A glutamate juts from a helix on the target, a hydrogenase maturation protease from the PVC group of bacteria, with a valine right beside it. Strands, loops and another helix complete the site, which was faced by a helical minibinder of 68 residues.

Target sequence: MTSVGKVLLIGFGNPGRLDDGLGPALAEIFEEKSFPGLTIDSNYQLSVEDAASVAENDIVIFADASINGTEPFSFQKLTPKASLTFSTHSIEPDNVLGLAHELFKTKTQGYILGIRGYDFNEFGQYLSEKAKNNLKDAVIFLEQTLTTNNFKEIN

Starting binder sequence: MTIYEAIREHLAEAIKEFKKNPKAYKSPKRAKGIRKLIKWYLKEVKNGKPPNDKEFVEALKKFLKELQ

Folding the sequences together gives this model.
């Protein structure tokens, strides 16, 4: 009788730029799964209005490509960022979370799932083979995390 | 920059984008999110927090109406 609260998964990145499509690819995979309480979103980049969606959930998971991060992926709890310096065209997950808390007075907890990628400098709607393997590992991890309701960090 | 100034700038840009390309706001989630930001901002104007720029406030009310 494990119940998962309301969870929002936001995969972001550019599917037309090889491994920068890792976030949207993860979101697409989870669109086809039936996890109770899971809402899926995907976009090229984060926006200020994502704070409204975040505020409607108990947990938000941001997923994107990691250029220099841990292989195969990292999973880290976010600290809401109180910084008031951000661009409307360049907002980061901790800023979105901070906006949700400040504007809508929510206590949403946030995580970032950074999937290690390798090829970013070209146009192409495919993932490198190494990135595909890391994506598979991230999918297994996230399935287990959502099923067990155990949000354990992976550094 | 304050949170009010940052949100004002974002909403001003959103109005400009909407005028140039209303289709950019076809996503129900984006439209819903922008509506929530507008409502939040207008409420804060009523509470005396950001300045009551009448022209901008009217533009926001019009935009809110057009977003359904």
């Amino acid at each position: 009788m494990t119940s998962v609260g309301k969870v929002l998964l936001i995969g972001f990145g550019n599917p037309g730029r090889l491994d920068d499509g890792l976030g949207p690819a993860l979101a697409e995979i989870f669109e086809e799964k039936s996890f109770p309480g899971l809402t899926i979103d995907s976009n090229y980049q984060l926006s200020v209005e994502d704070a409204a969606s975040v505020a409607e959930n108990d947990i938000v998971i941001f997923a994107d490509a990691s250029i220099n991060g841990t292989e195969p992926f990292s999973f880290q709890k976010l600290t809401p960022k109180a910084s008031l310096t951000f661009s409307t065209h360049s907002i980061e997950p901790d800023n979105v979370l901070g906006l949700a808390h400040e504007l809508f007075k929510t206590k949403t907890q946030g995580y970032i799932l950074g999937i290690r990628g390798y090829d970013f400098n070209e146009f192409g709607q495919y993932l490198s083979e190494k990135a595909k393997n890391n994506l598979k590992d991230a999918v297994i991890f996230l399935e287990q995390t959502l099923t067990t309701n155990n949000f354990k960090e992976i550094n | 920059m304050t949170i009010y100034e940052a949100i004002r700038e974002h909403l001003a840009e959103a109005i400009k984008e909407f005028k140039k390309n209303p289709k950019a706001y076809k996503s129900p989630k984006r439209a819903k999110g922008i509506r929530k930001l507008i409502k939040w901002y207008l409420k804060e104007v009523k509470n005396g927090k950001p300045p009551n720029d009448k022209e901008f406030v009217e533009a926001l009310k019009k935009f809110l109406k057009e977003l359904q």

Every structure and outcome here was computed, and no affinity was measured. Each variant was built on, and compared with, the best design so far, called the reference.

That glutamate was target E49. In the starting model, binder H10 on helix 1 hydrogen-bonded to it, while R30, I34 and L37 on binder helix 3 closed around it. Farther along helix 3, W40 lay against target L103 and hydrogen-bonded to its backbone.

The first variant was I3→F + K29→F + K32→L. Binder I3, on helix 1, had rested against target L99 and L103, while K29 and K32, on helix 3, had formed salt bridges with target D41 and E56, respectively. Together the edits were expected to reduce affinity, and the starting design remained the reference. F3 added contacts with target L84 and E102, F29 lay along T39, I40 and D41, and L32 found no steady partner. The lost salt bridges may have outweighed the new packing, but no single edit could be blamed.

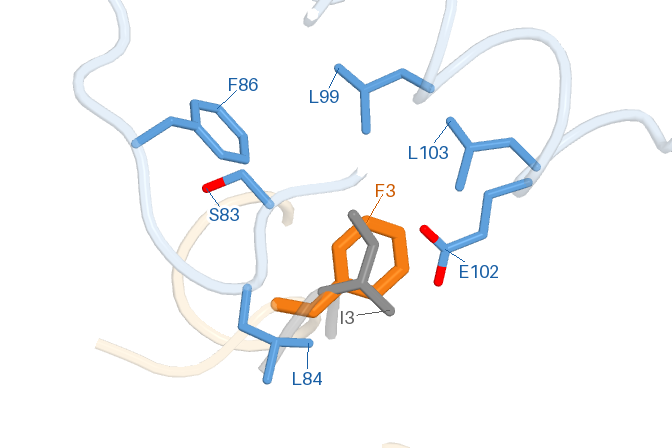
I3→F near target L84, L99, E102 and L103, with the old side chain in gray, the new one in orange and target residues in blue. Each close-up shows one of several predicted models, with close polar atoms joined by dashes; only those that persist from model to model count as bonds in the text.

R30→T shortened a helix 3 side chain that had formed a salt bridge with target E49. Predicted affinity stayed about the same, and the edit was not kept. T30 had no lasting contact with the target, so this bridge seemed dispensable. Exposed ion pairs often contribute little, because water already solvates both charges well.

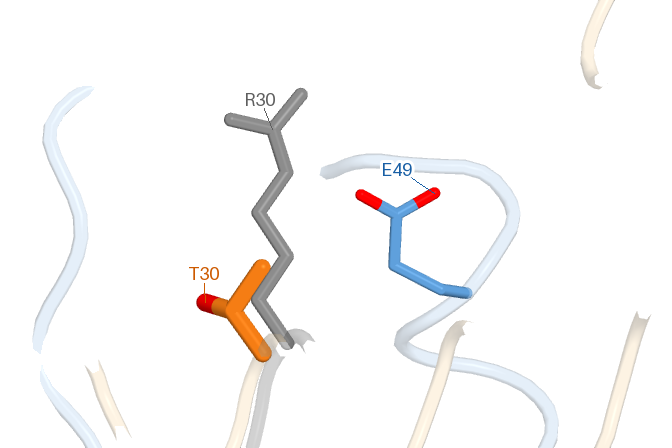
R30→T beside target E49.

H10→A removed the binder imidazole that had touched target V48 and T88 and hydrogen-bonded to E49. This was expected to reduce affinity, so the reference stood. A10 retained only the V48 contact, although binder I7 now reached target L103. A methyl group was probably too little to replace the histidine, whether its bulk or its polarity mattered more.

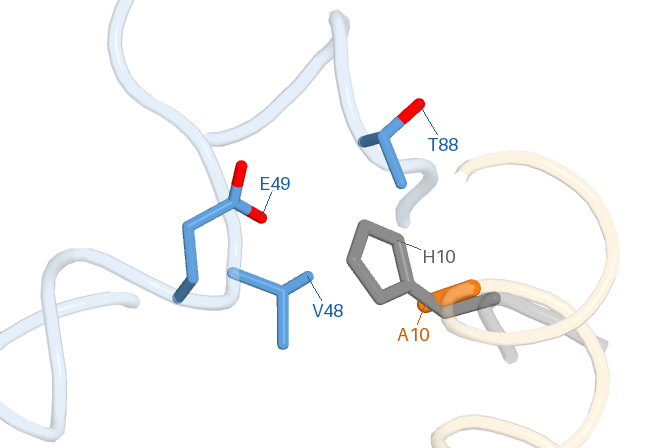
H10→A among target V48, E49 and T88.

F63→M altered a residue on binder helix 4 that had no regular contact with the target. No real change in affinity was expected, and F63 stayed. The methionine was likewise away from the interface, consistent with a neutral exchange of hydrophobic side chains.

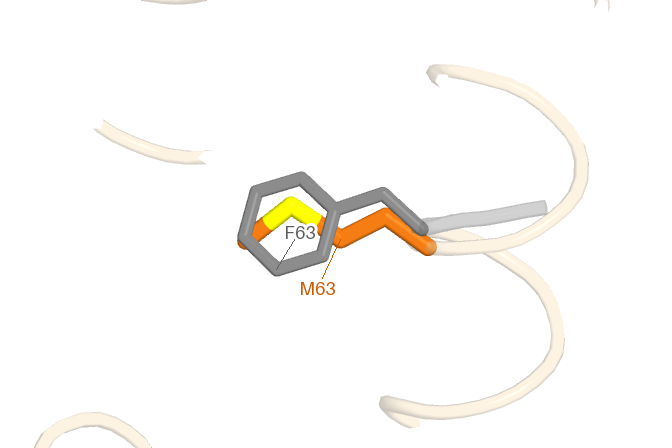
F63→M, with no target residue close enough to be drawn.

H10→V put a branched, nonpolar side chain in place of the histidine that met target V48, E49 and T88. Affinity was predicted to hold roughly level, leaving the reference unchanged. V10 touched only V48, and binder I3 lost its contact with target L99. Since valine cannot make the hydrogen bond either, losing that bond could not by itself explain the alanine result. Enough bulk against V48 was the likelier requirement.

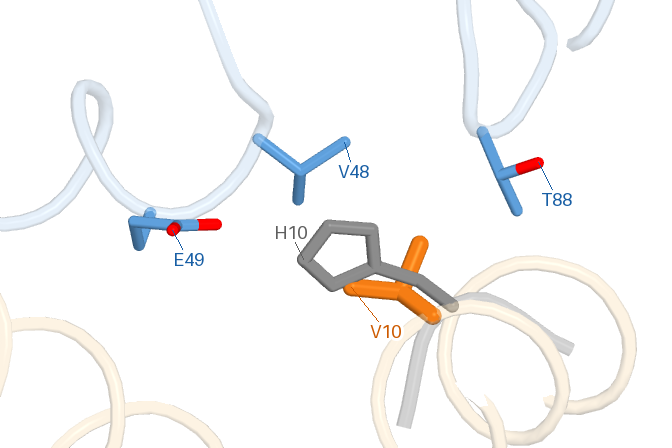
H10→V among target V48, E49 and T88.

K29→A trimmed the binder lysine that had leaned on target D41 and paired with its charge. The expected effect on affinity was negligible, and the edit was set aside. A29 only grazed target S53, which suggested that the lysine had been contributing little at this strand.

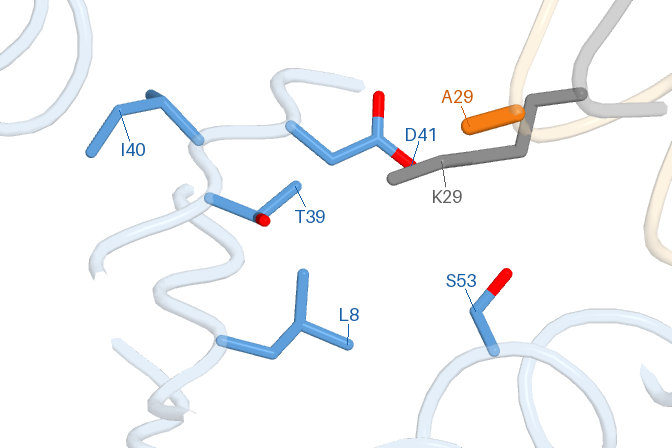
K29→A near target L8, T39, I40, D41 and S53.

G33→A added a methyl group on binder helix 3, where glycine had just brushed target E49 and A52. The edit was expected to enhance affinity, and this variant became the reference. A33 settled against E49, while binder K29 lost both its packing and its salt bridge with target D41. The methyl plausibly filled a small gap, and alanine also favors a helix more than glycine does.

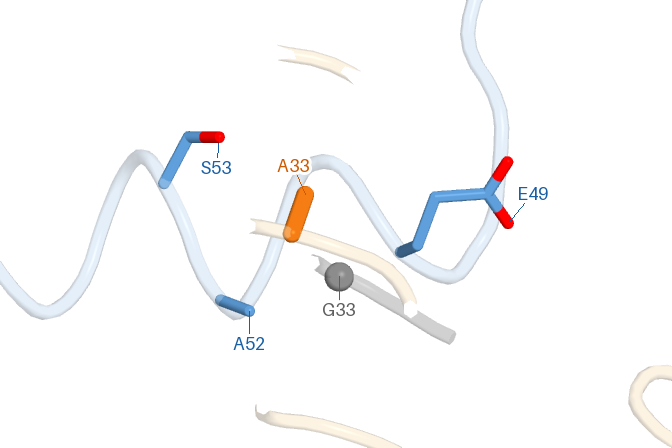
G33→A facing target E49, A52 and S53.

Next came I3→Y + H10→Q + K36→I. In the reference, binder I3 touched target L84, L99, E102 and L103, and H10 met V48 and hydrogen-bonded to E49. K36, on helix 3, lay against target A52, E56 and F104 and formed a salt bridge with E56. The combination was expected to reduce affinity sharply and was discarded. The binder could not be placed on the target with confidence, so no new contacts could be read. Disturbing both contacting helices at once may have been too much, though the responsible edits remained unknown.

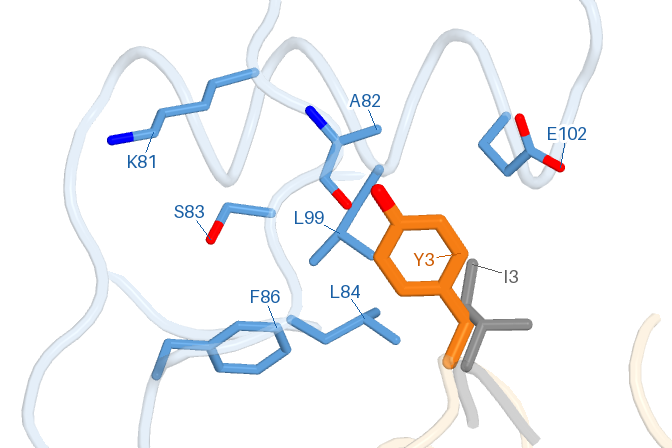
I3→Y near target L84, F86, L99 and E102.

K32→R exchanged one positive side chain for another where the binder formed a salt bridge with target E56. This left expected affinity essentially unchanged, and the lysine was retained. R32 made the same bridge, while binder K36 slipped away from target F104. Either basic residue appeared able to serve E56.

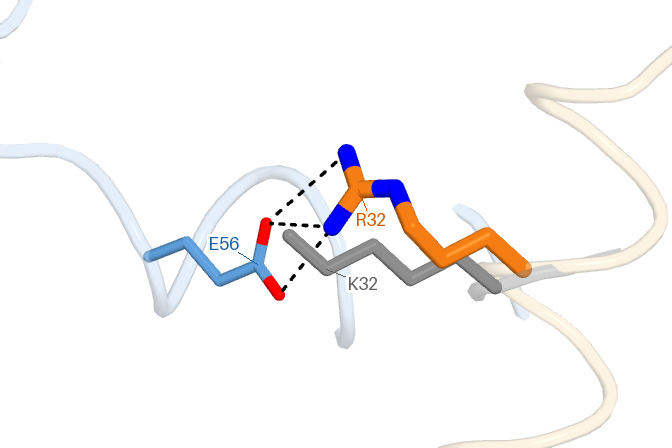
K32→R beside target E56.

K29→F, now on its own, replaced a binder lysine that in this reference hydrogen-bonded to the backbone of target I40. It was expected to enhance affinity and was carried forward with A33. The ring nestled against target L8, T39, D41 and S53, where the strands meet the helix. Lysine and alanine had performed alike here, so the gain probably came from covering this patch with a broad nonpolar surface. The same edit had been part of the first variant, on a different background, showing how a combination can conceal a useful edit.

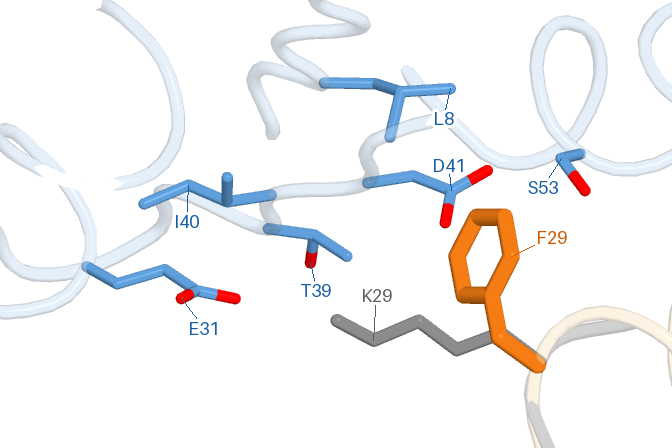
K29→F near target L8, T39, D41 and S53.

R30→K swapped the binder arginine paired with target E49 for a lysine. The prediction showed no appreciable shift in affinity, and the reference was kept. K30 preserved the salt bridge. With threonine also tolerated earlier, this position seemed undemanding.

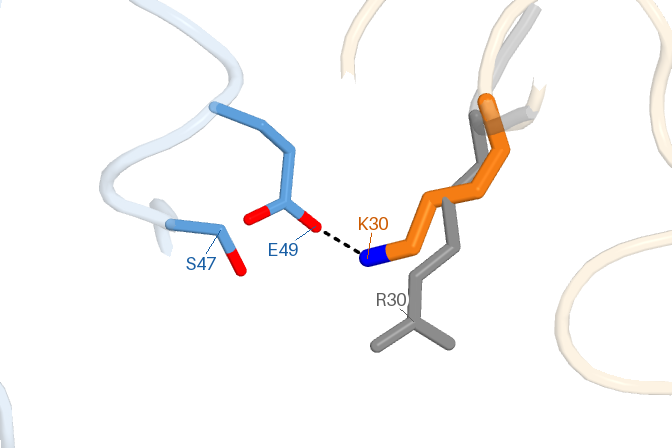
R30→K near target S47 and E49.

K39→R changed a residue of binder helix 3 that made no steady contact with the target. Affinity was expected to be much as before, so the edit was dropped. The arginine found no partner either, which fitted the lack of effect.

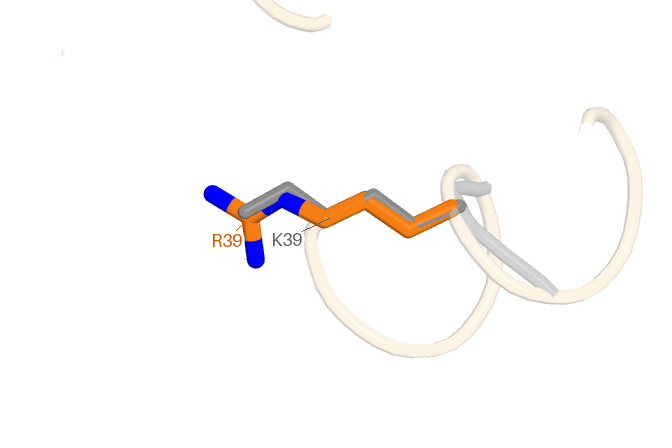
K39→R, with no target residue near enough to be drawn.

Another variant combined I7→V + S27→R + R30→K. Binder I7, on helix 1, had lightly touched target V48 and L103, S27 sat in a loop without a target partner, and R30 formed a salt bridge with E49. This set was expected to enhance affinity, and all three edits entered the reference. V7 only skimmed L103, while R27 formed a salt bridge with target D41. K30 kept the bridge to E49, rested against that residue and hydrogen-bonded to S47. Because R30→K alone had been neutral on the same reference, the gain apparently needed at least one of the other edits. The new pairing with D41 was a plausible contributor, but it was never isolated.

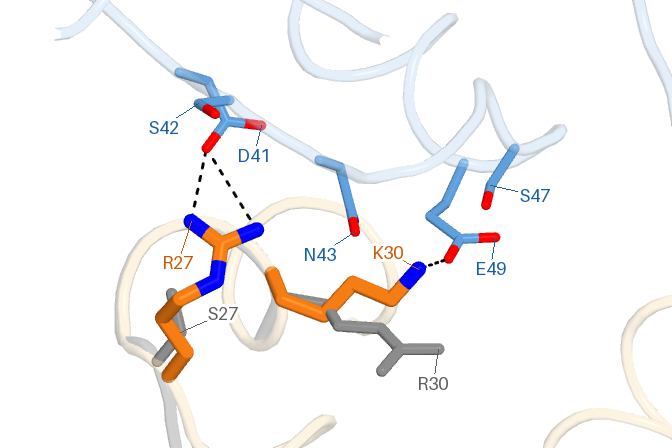
R30→K + S27→R near target D41, S42, N43, S47 and E49.

In A6→N + E13→D + K36→A, binder A6 and E13 on helix 1 had been touching target loop residues F86 and T88, respectively. K36 had lain against target A52 and E56, with a salt bridge to the latter. A reduction in affinity was expected, and none of these edits was kept. N6 stayed on F86 and added a hydrogen bond to the backbone of L84, but the shorter D13 lost T88, and A36 made only glancing contact with A52 and F104. Losses at positions 13 and 36 may have exceeded any benefit at position 6, though their shares could not be separated.

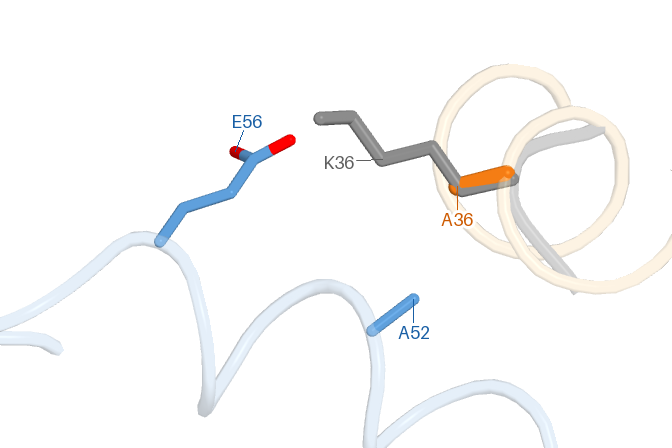
K36→A near target A52 and E56.

A6→L enlarged the binder side chain resting on target F86. Expected affinity hardly moved, and alanine remained. L6 touched the same phenylalanine and gained no other partner, so the extra bulk apparently had little to fill.

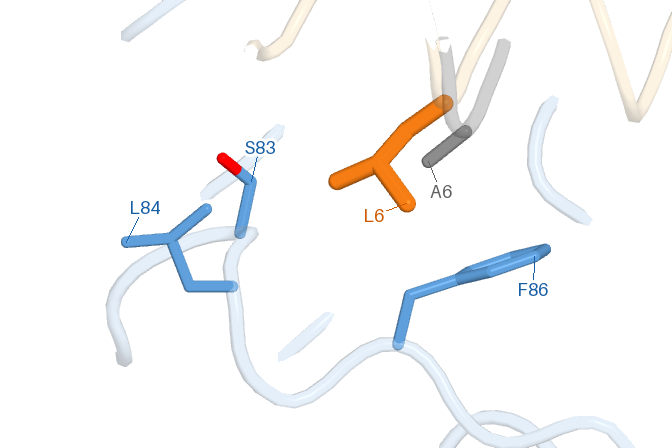
A6→L near target S83, L84 and F86.

H10→S placed a small polar residue where the binder histidine touched target V48 and hydrogen-bonded to E49. The variant was expected to reduce affinity and was not adopted. S10 still met V48 but made no bond to E49. Binder K30 also abandoned target S47 and E49 for a salt bridge with D41, while K32 and A33 gained packing against E56 and A52, respectively. As with alanine, the side chain was probably too small, and here the interface seemed to have rearranged as a result.

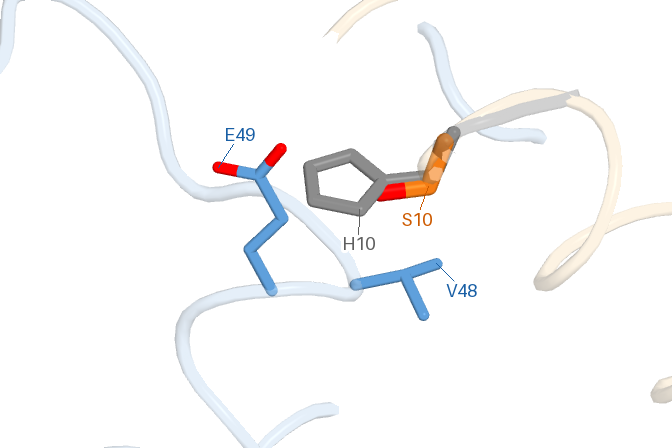
H10→S near target V48 and E49, with the old binder laid onto the new pose.

The best design overall therefore carried I7→V + S27→R + K29→F + R30→K + G33→A. It was expected to enhance affinity greatly over the start, and its interface was predicted with confidence.

Final binder sequence: MTIYEAVREHLAEAIKEFKKNPKAYKRPFKAKAIRKLIKWYLKEVKNGKPPNDKEFVEALKKFLKELQ

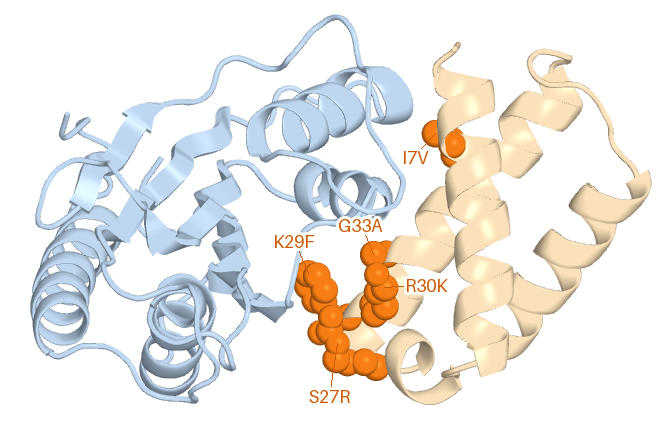
The final complex, with the target in pale blue, the binder in pale orange and side chains that differ from the start as orange spheres.

For this target, the predictions favor close packing around V48 and E49. That means histidine at binder position 10, with valine tolerated, and alanine rather than glycine at 33, alongside hydrophobic I34 and L37. They also favor phenylalanine at 29, covering the target patch formed by L8, T39, D41 and S53. Binder I3 and W40 held the hydrophobic area around target L103, and a small residue at 6 sufficed for F86, though I34, L37 and W40 were never varied.

The favored design also set basic side chains opposite the target's acids: R27 for D41, K30 for E49, and K32 and K36 for E56. Their individual worth was less certain, and position 30 tolerated losing its charge. The predictions argue against alanine or serine at binder position 10. More tentatively, they argue against removing the positive charge at 32 or 36, since every variant that did so fared worse, although always with other edits present.